# Side-chain substitutions in a minibinder against an Asgard ferritin-like protein

The starting design was a 66-residue minibinder that laid two helices against a ferritin-like domain-containing protein from the Asgard group. All structures and binding effects described here were computed, and none was measured.

Target sequence: MSNEEKISFFKKQIELEKKIVQAAEDSVEDMENKIVKELILAIALDSKKHASLLEVLTTMNTSFEPYINEKSLDKIAENIKKHIDLEAQAIETYKELLTKLELEQEKMIVQVIYHDELRHHALLKRLYEIIIKKEAITEADLWDYLKDDYIPQY

Starting binder: GREKTPAELEAEMLPKALMILKYRHRADTHGDAEVRRESARLAAEYLAQVFRLIAEHARAKKRERQ

Here is the predicted structure of the unmutated complex.
Amino acid sequence: MSNEEKISFFKKQIELEKKIVQAAEDSVEDMENKIVKELILAIALDSKKHASLLEVLTTMNTSFEPYINEKSLDKIAENIKKHIDLEAQAIETYKELLTKLELEQEKMIVQVIYHDELRHHALLKRLYEIIIKKEAITEADLWDYLKDDYIPQY
Amino acid sequence: GREKTPAELEAEMLPKALMILKYRHRADTHGDAEVRRESARLAAEYLAQVFRLIAEHARAKKRERQ
Repeated sequence: MSNEEKISFFKKQIELEKKIVQAAEDSVEDMENKIVKELILAIALDSKKHASLLEVLTTMNTSFEPYINEKSLDKIAENIKKHIDLEAQAIETYKELLTKLELEQEKMIVQVIYHDELRHHALLKRLYEIIIKKEAITEADLWDYLKDDYIPQY
Repeated sequence: GREKTPAELEAEMLPKALMILKYRHRADTHGDAEVRRESARLAAEYLAQVFRLIAEHARAKKRERQ
């Protein structure tokens, strides 16, 4: 698959993911049940994540690589490291919370949060390594976050 | 038949939204690839059901405004 074909596909998918987010946000405006509203919005956040990762894939397949000076890379790496530390703290908080929860639905929701934090932490650590070592991001690194084909059927 | 109220439709969405969360989590975390694939399919099926309920909800809200 050529870079131009990949870029065209990724851009089309980005717009579809954005439409899914907008549809979910519009749908919940009139809902009174806050639990239902927040669950639907949480489900739509996966579409926001997918759109962002597709933007990364699009950038990786441009016809030329953008220039980034060393000072910009240092700032990016520093901010990523701060995020890694925050994700590590969140992981420990949710790990402890899981030992205290009794209701299965609460456990399931917190397990989702906990595993998302583990995945975000691993991604941020890999991204930090790529920036420090000046490696390329692989498609395999990003496919771990695009496993599910959850685009709604109309 | 009797048309459902917005509140009744929201109540129907709740267990389905929880099933989406459950199966997406299983699709992300299960060790068996076949289970991950089937979980993703089930999550998508429940999501389709929720979107159908959302469409019905919009119609029910429109009826309430008249």

The binder's first helix made most of the contacts, running from the target's Met31–Asn33 loop, across hydrophobic Val36, Leu39 and Ile43, to the charged Asp46, Asp116 and Arg119. The second helix leaned on target Ser27, Ile40 and the Asp30–Glu32 stretch. Each round altered the parent, the best design up to that point. Substituted positions always belong to the binder.

## Round 1

Glu10 to Ile replaced a residue that packed against target Met31 and Asn33 and hydrogen-bonded to the backbone of Glu32 and Asn33. With this substitution, the binder was expected to bind far less tightly. No reliable pose emerged, perhaps because a hydrocarbon side chain cannot hydrogen-bond to the loop.

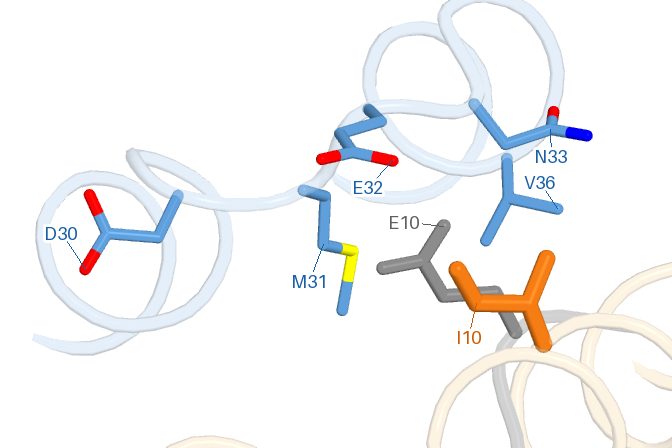
Glu10 to Ile near target Met31, Glu32 and Asn33, with the old side chain gray, the new one orange and target residues blue. Here and below, any dashes link polar atoms that lie close in one sampled model; the text follows the consensus of the predictions, so the two can differ.

## Round 2

Leu18 to Thr, Leu21 to Ile, Leu47 to Val and Val50 to Leu were combined. Leu18 had touched target Leu39, and Leu21 had met Met108, Ile109 and Val112; the other two made little or no contact. All told, the variant was predicted to bind about as well as the parent, which was kept. Thr18 only grazed the target, but Ile21 reached Leu39 and Met108, and Leu50 reached Ile40, so losses and gains may have cancelled.

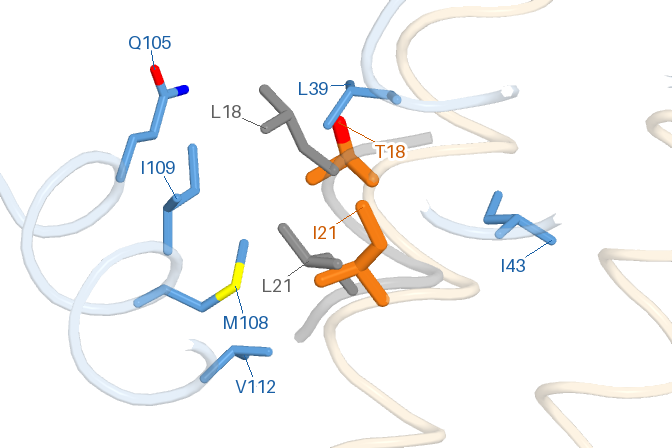
Leu21 to Ile and Leu18 to Thr near target Leu39, Met108 and Val112.

## Round 3

Glu10 to Ala and Leu21 to Phe altered the contacts with the target's Asn33 loop and its Met108 patch, respectively. Predicted binding suffered greatly, and the binder could not be placed with confidence. Losing the glutamate could explain this alone, leaving the effect of Phe21 unknown.

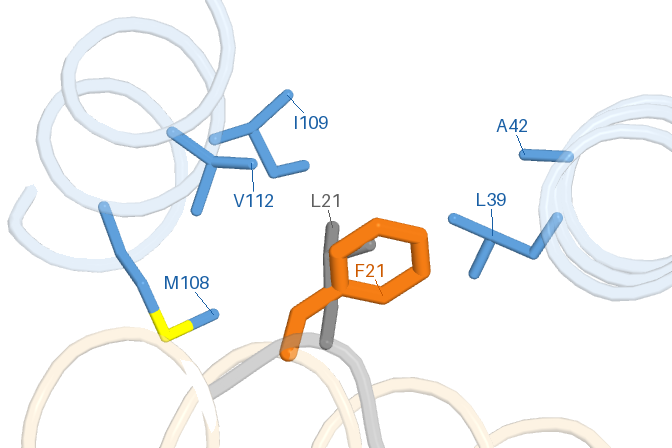
Leu21 to Phe near target Leu39, Met108 and Val112.

## Round 4

Ala17 to Leu enlarged a residue that touched only target Leu39. When it was introduced, the modelled complex was tighter, and the variant became the parent. Leu17 packed against Val36, Leu39 and Ile40, probably filling hydrophobic space beyond alanine's reach. Binder Leu18 also gained target Met108, although binder Arg24 lost a hydrogen bond to the Ile43 backbone.

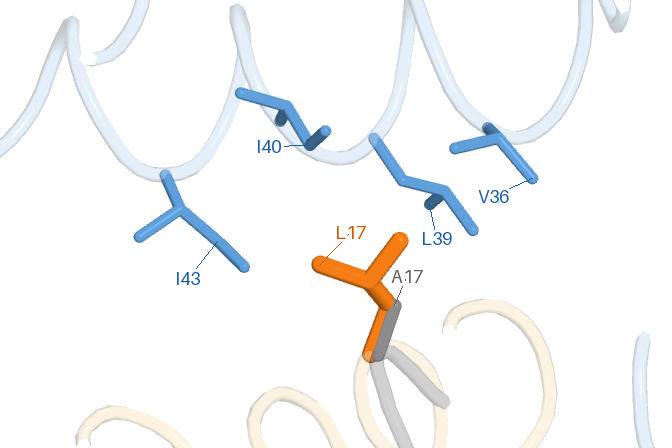
Ala17 to Leu near target Val36, Leu39 and Ile40.

## Round 5

Glu10 to Tyr, at the target's Asn33 loop, accompanied Ala44 to Leu, where alanine had touched target Ile151. Computed affinity fell far below the parent's, with no dependable pose. Leu44 may have contributed, but the result again suggested a need for the glutamate's compact, charged hydrogen-bond acceptor.

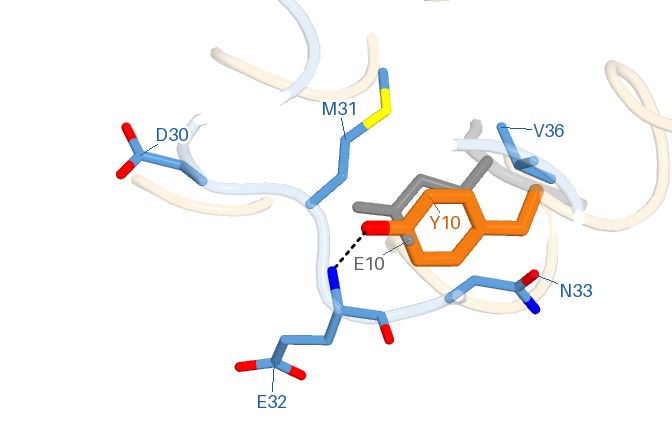
Glu10 to Tyr near target Met31, Glu32 and Asn33.

## Round 6

Leu14 to Thr and Leu17 to Tyr replaced two leucines that shared target Val36, with Leu17 also covering Leu39 and Ile40. With this pair, the binder was expected to bind much more weakly. Its placement became uncertain. Tyrosine may have been too bulky, or threonine too small and polar, for this hydrophobic surface.

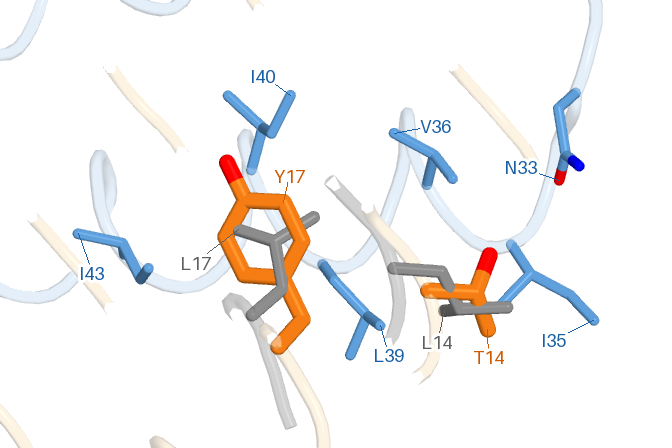
Leu17 to Tyr and Leu14 to Thr near target Val36, Leu39 and Ile40.

## Round 7

This round combined Arg24 to Gln, His25 to Glu, Ala44 to Asp and Lys62 to Arg. Arg24 had formed salt bridges with target Asp46 and Asp149, His25 had touched Gln111 and Val112, Ala44 had met Ile151, and Lys62 had no stable partner. Overall, predicted binding was about the same, and the parent stayed. The salt bridges and the Ile151 contact disappeared, possibly offset by a new hydrogen bond from Glu25 to target His115.

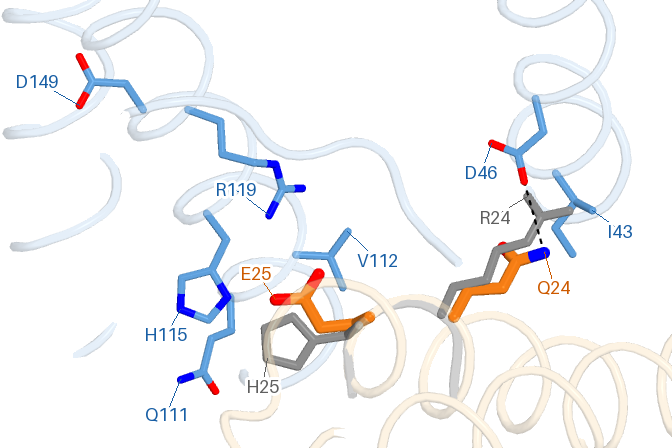
His25 to Glu and Arg24 to Gln near target Asp46, Val112 and His115.

## Round 8

Asp28 to Lys was paired with Ala58 to Lys. Asp28 had formed a salt bridge with target Arg119 but lay close to the like-charged Asp148, while Ala58 made no lasting contact. Predicted binding improved, and both substitutions were carried forward. Lys28 formed salt bridges with target Asp116 and Asp149, whereas Lys58 found no partner. A positive charge probably suited this acidic cluster better, although neither substitution was tested alone.

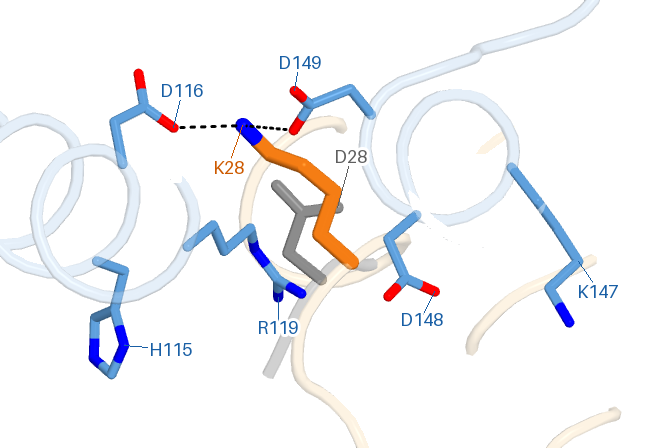
Asp28 to Lys near target Asp116, Arg119, Asp148 and Asp149.

## Round 9

Arg65 to Met changed a residue that by now only brushed target Asp30. When it was introduced, the modelled complex was essentially no different, and the parent was retained. Met65 made no steady contact, suggesting that little depended on this position.

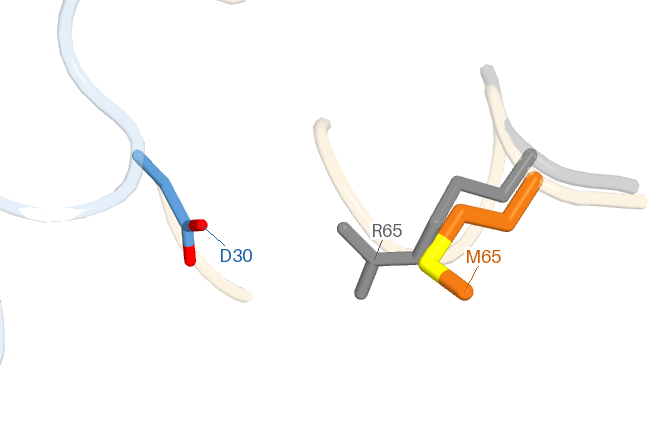
Arg65 to Met near target Asp30.

## Round 10

Leu18 to Tyr, Arg24 to Pro, His25 to Ser and Lys28 to Ile were made together. Leu18 had touched target Leu39 and Met108, His25 had rested on Gln111, Val112 and His115, and Arg24 and Lys28 had paired with target aspartates. Computed affinity decreased relative to the parent. Tyr18 added contacts with Gln105 and Ile109, but Ser25 scarcely reached the target and the salt bridges from positions 24 and 28 vanished. Proline may also have disturbed the helix.

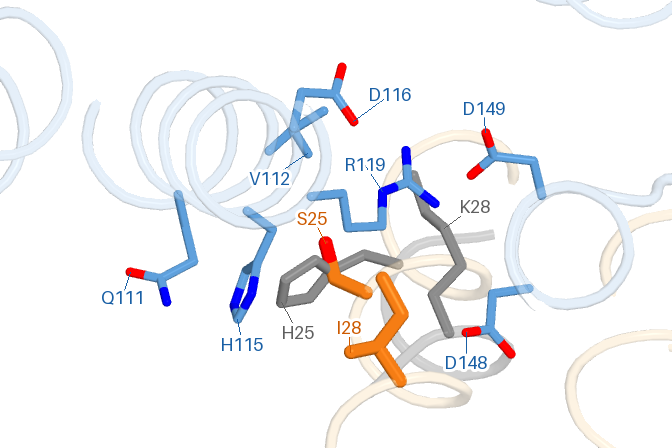
Lys28 to Ile and His25 to Ser near target His115, Asp116 and Asp149.

## Round 11

Ala43 to Gly trimmed a second-helix residue with no consistent target contact. With it, the binder was expected to bind about as tightly, so the parent stood. Gly43 likewise stayed clear of the target, which probably explained the indifference.

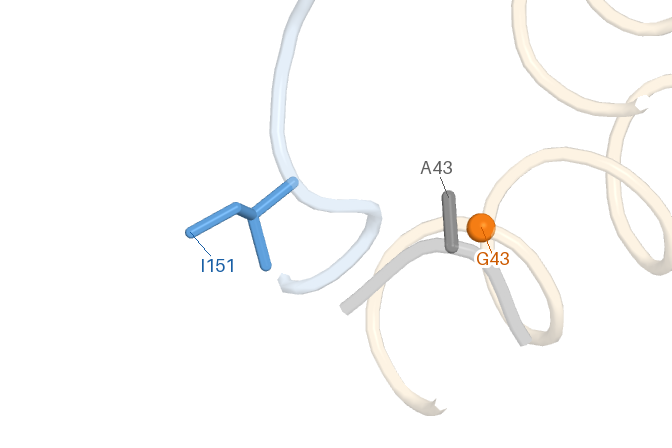
Ala43 to Gly near target Ile151.

## Round 12

The substitutions were Leu14 to Gln, Leu21 to Ile, Arg24 to Leu and Ala44 to Val. Leu14 had touched target Val36, Leu21 had met Leu39 and Met108, Arg24 had paired with Asp46, and Ala44 had grazed Ile151 and Pro152. Altogether, the variant was predicted to bind more weakly. Gln14 hydrogen-bonded to target Asn33, Ile21 added Ile43, and Leu24 and Val44 packed on Ile151. The lost Asp46 salt bridge may have mattered, though round 7 had tolerated its removal.

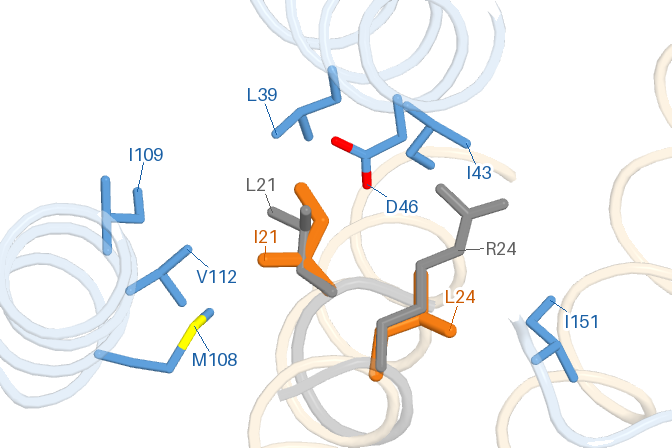
Leu21 to Ile and Arg24 to Leu near target Leu39, Ile43, Asp46 and Ile151.

## Round 13

Leu14 to Val shortened a side chain resting on target Val36. Predicted binding was largely unaffected, and the parent was kept. Val14 only skimmed target Asn33 and Val36, implying that close packing here was dispensable.

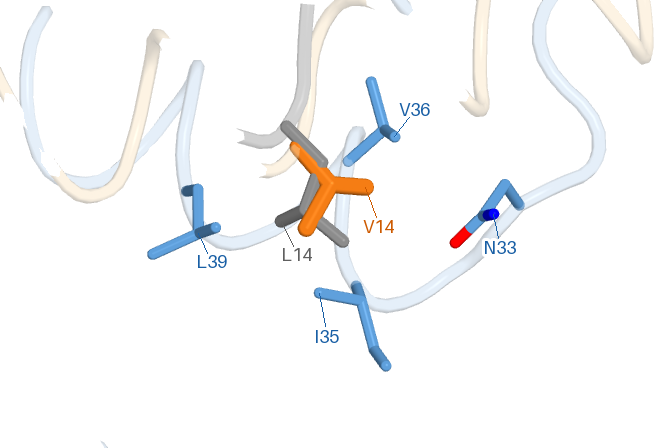
Leu14 to Val near target Asn33 and Val36.

## Round 14

Ala44 to Val and Arg65 to Ile altered residues that lightly touched target Ile151 and Pro152, and Asp30, respectively. When both were introduced, the modelled complex was much the same, and neither was retained. Val44 remained marginal and Ile65 made no stable contact, consistent with both lying at the rim.

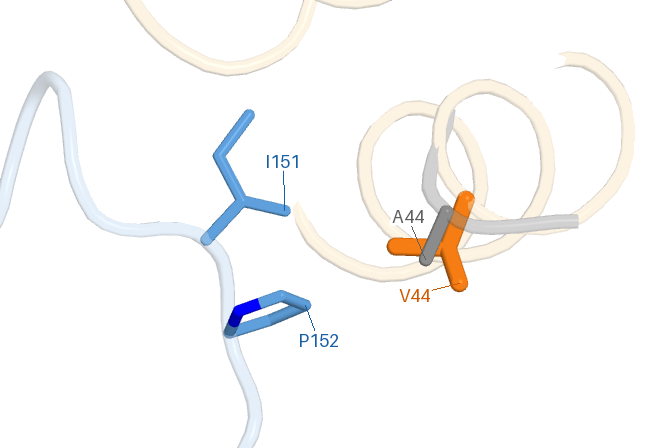
Ala44 to Val near target Ile151 and Pro152.

## Round 15

His25 to Asp, Ala44 to Asp, Leu47 to Arg and Ile54 to Ala were combined. His25 had touched target Gln111, Val112 and His115, Ile54 had packed on Ser27, and Ala44 and Leu47 made only glancing contacts. Computed affinity increased, and this variant became the parent. Asp25 hydrogen-bonded to target His115 and Arg47 packed on target Ile20, while Asp44 and Ala54 made little or no contact. Binder Leu17 and Leu18 also reached target Ile43 and Ile109, respectively. The gain could not be assigned to one substitution, especially as Glu25 had made a similar bond in round 7 without net benefit.

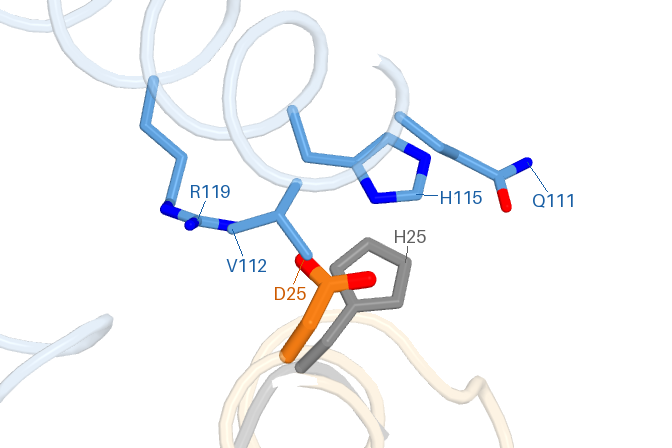
His25 to Asp near target Gln111, Val112 and His115.

## Round 16

This round made Met13 to Arg, Arg47 to Ser, Ala54 to Leu and His57 to Asn. Met13 had packed on target Met31 and Val36, Arg47 on Ile20, and His57 on Asp30 and Met31, while Ala54 had brushed Ser27 and Met31. With these substitutions, the binder was expected to bind far less tightly. No trustworthy pose was found. Three of the four positions bordered target Met31, so disrupted packing there, including a charge against a hydrophobic surface, was a plausible cause.

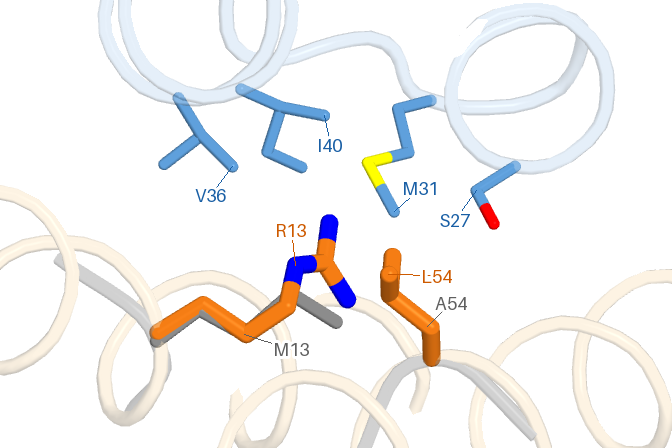
Met13 to Arg and Ala54 to Leu, laid onto the parent's pose, near target Ser27, Met31 and Val36.

## Round 17

Leu17 to Ala was paired with Lys28 to Ile. Leu17 had covered target Val36, Leu39, Ile40 and Ile43, and Lys28 had paired with Asp149 while lying near the like-charged Arg119. All told, the variant was predicted to bind more weakly and was set aside. Ala17 retained only Leu39, and Ile28 packed on Arg119 without a salt bridge. Both losses probably counted, in keeping with rounds 4 and 8.

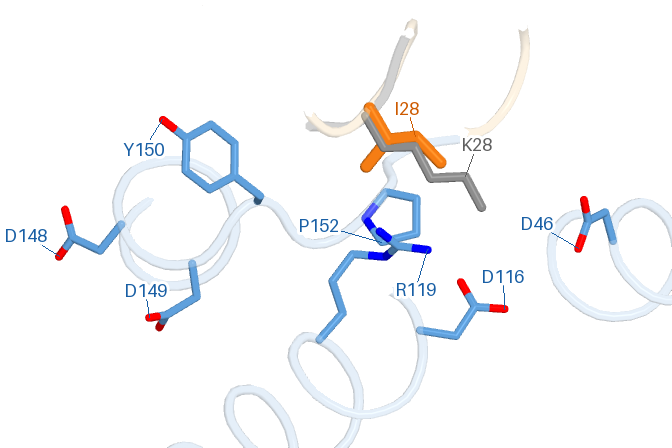
Lys28 to Ile near target Asp116, Arg119 and Asp149.

## The final design

The best design came from round 15 and carried the substitutions of rounds 4, 8 and 15. It was predicted to bind far better than the starting design, with a confidently modelled interface.

Final binder: GREKTPAELEAEMLPKLLMILKYRDRAKTHGDAEVRRESARLADEYRAQVFRLAAEHKRAKKRERQ

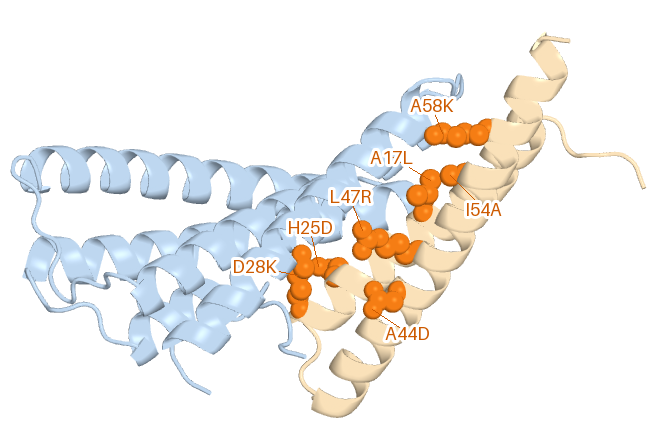
The final complex, with the target pale blue, the binder pale orange and side chains differing from the start as orange spheres.

## What the predictions favored

The predictions favored a first helix held by polar contacts at both ends and hydrophobic packing between them. At binder position 10 they favored glutamate, hydrogen-bonded to the target's Glu32–Asn33 backbone; every variant lacking it lost a reliable pose. At position 17, leucine suited the target's Val36, Leu39 and Ile40 surface better than alanine did. At position 28, lysine facing target Asp149 appeared preferable to aspartate or isoleucine.

Evidence was weaker for keeping binder Met13 and His57 around target Met31, Arg24 against Asp46, aliphatic residues at 18 and 21 against Met108, and a hydrogen-bonding acid at 25 against His115. Binder positions 43, 44 and 65 tolerated change, as did position 14 with valine. The changes to avoid were replacing Glu10 and shrinking Leu17 and, less certainly, placing tyrosine at 17, arginine at 13, proline at 24 or a hydrophobic residue at 28.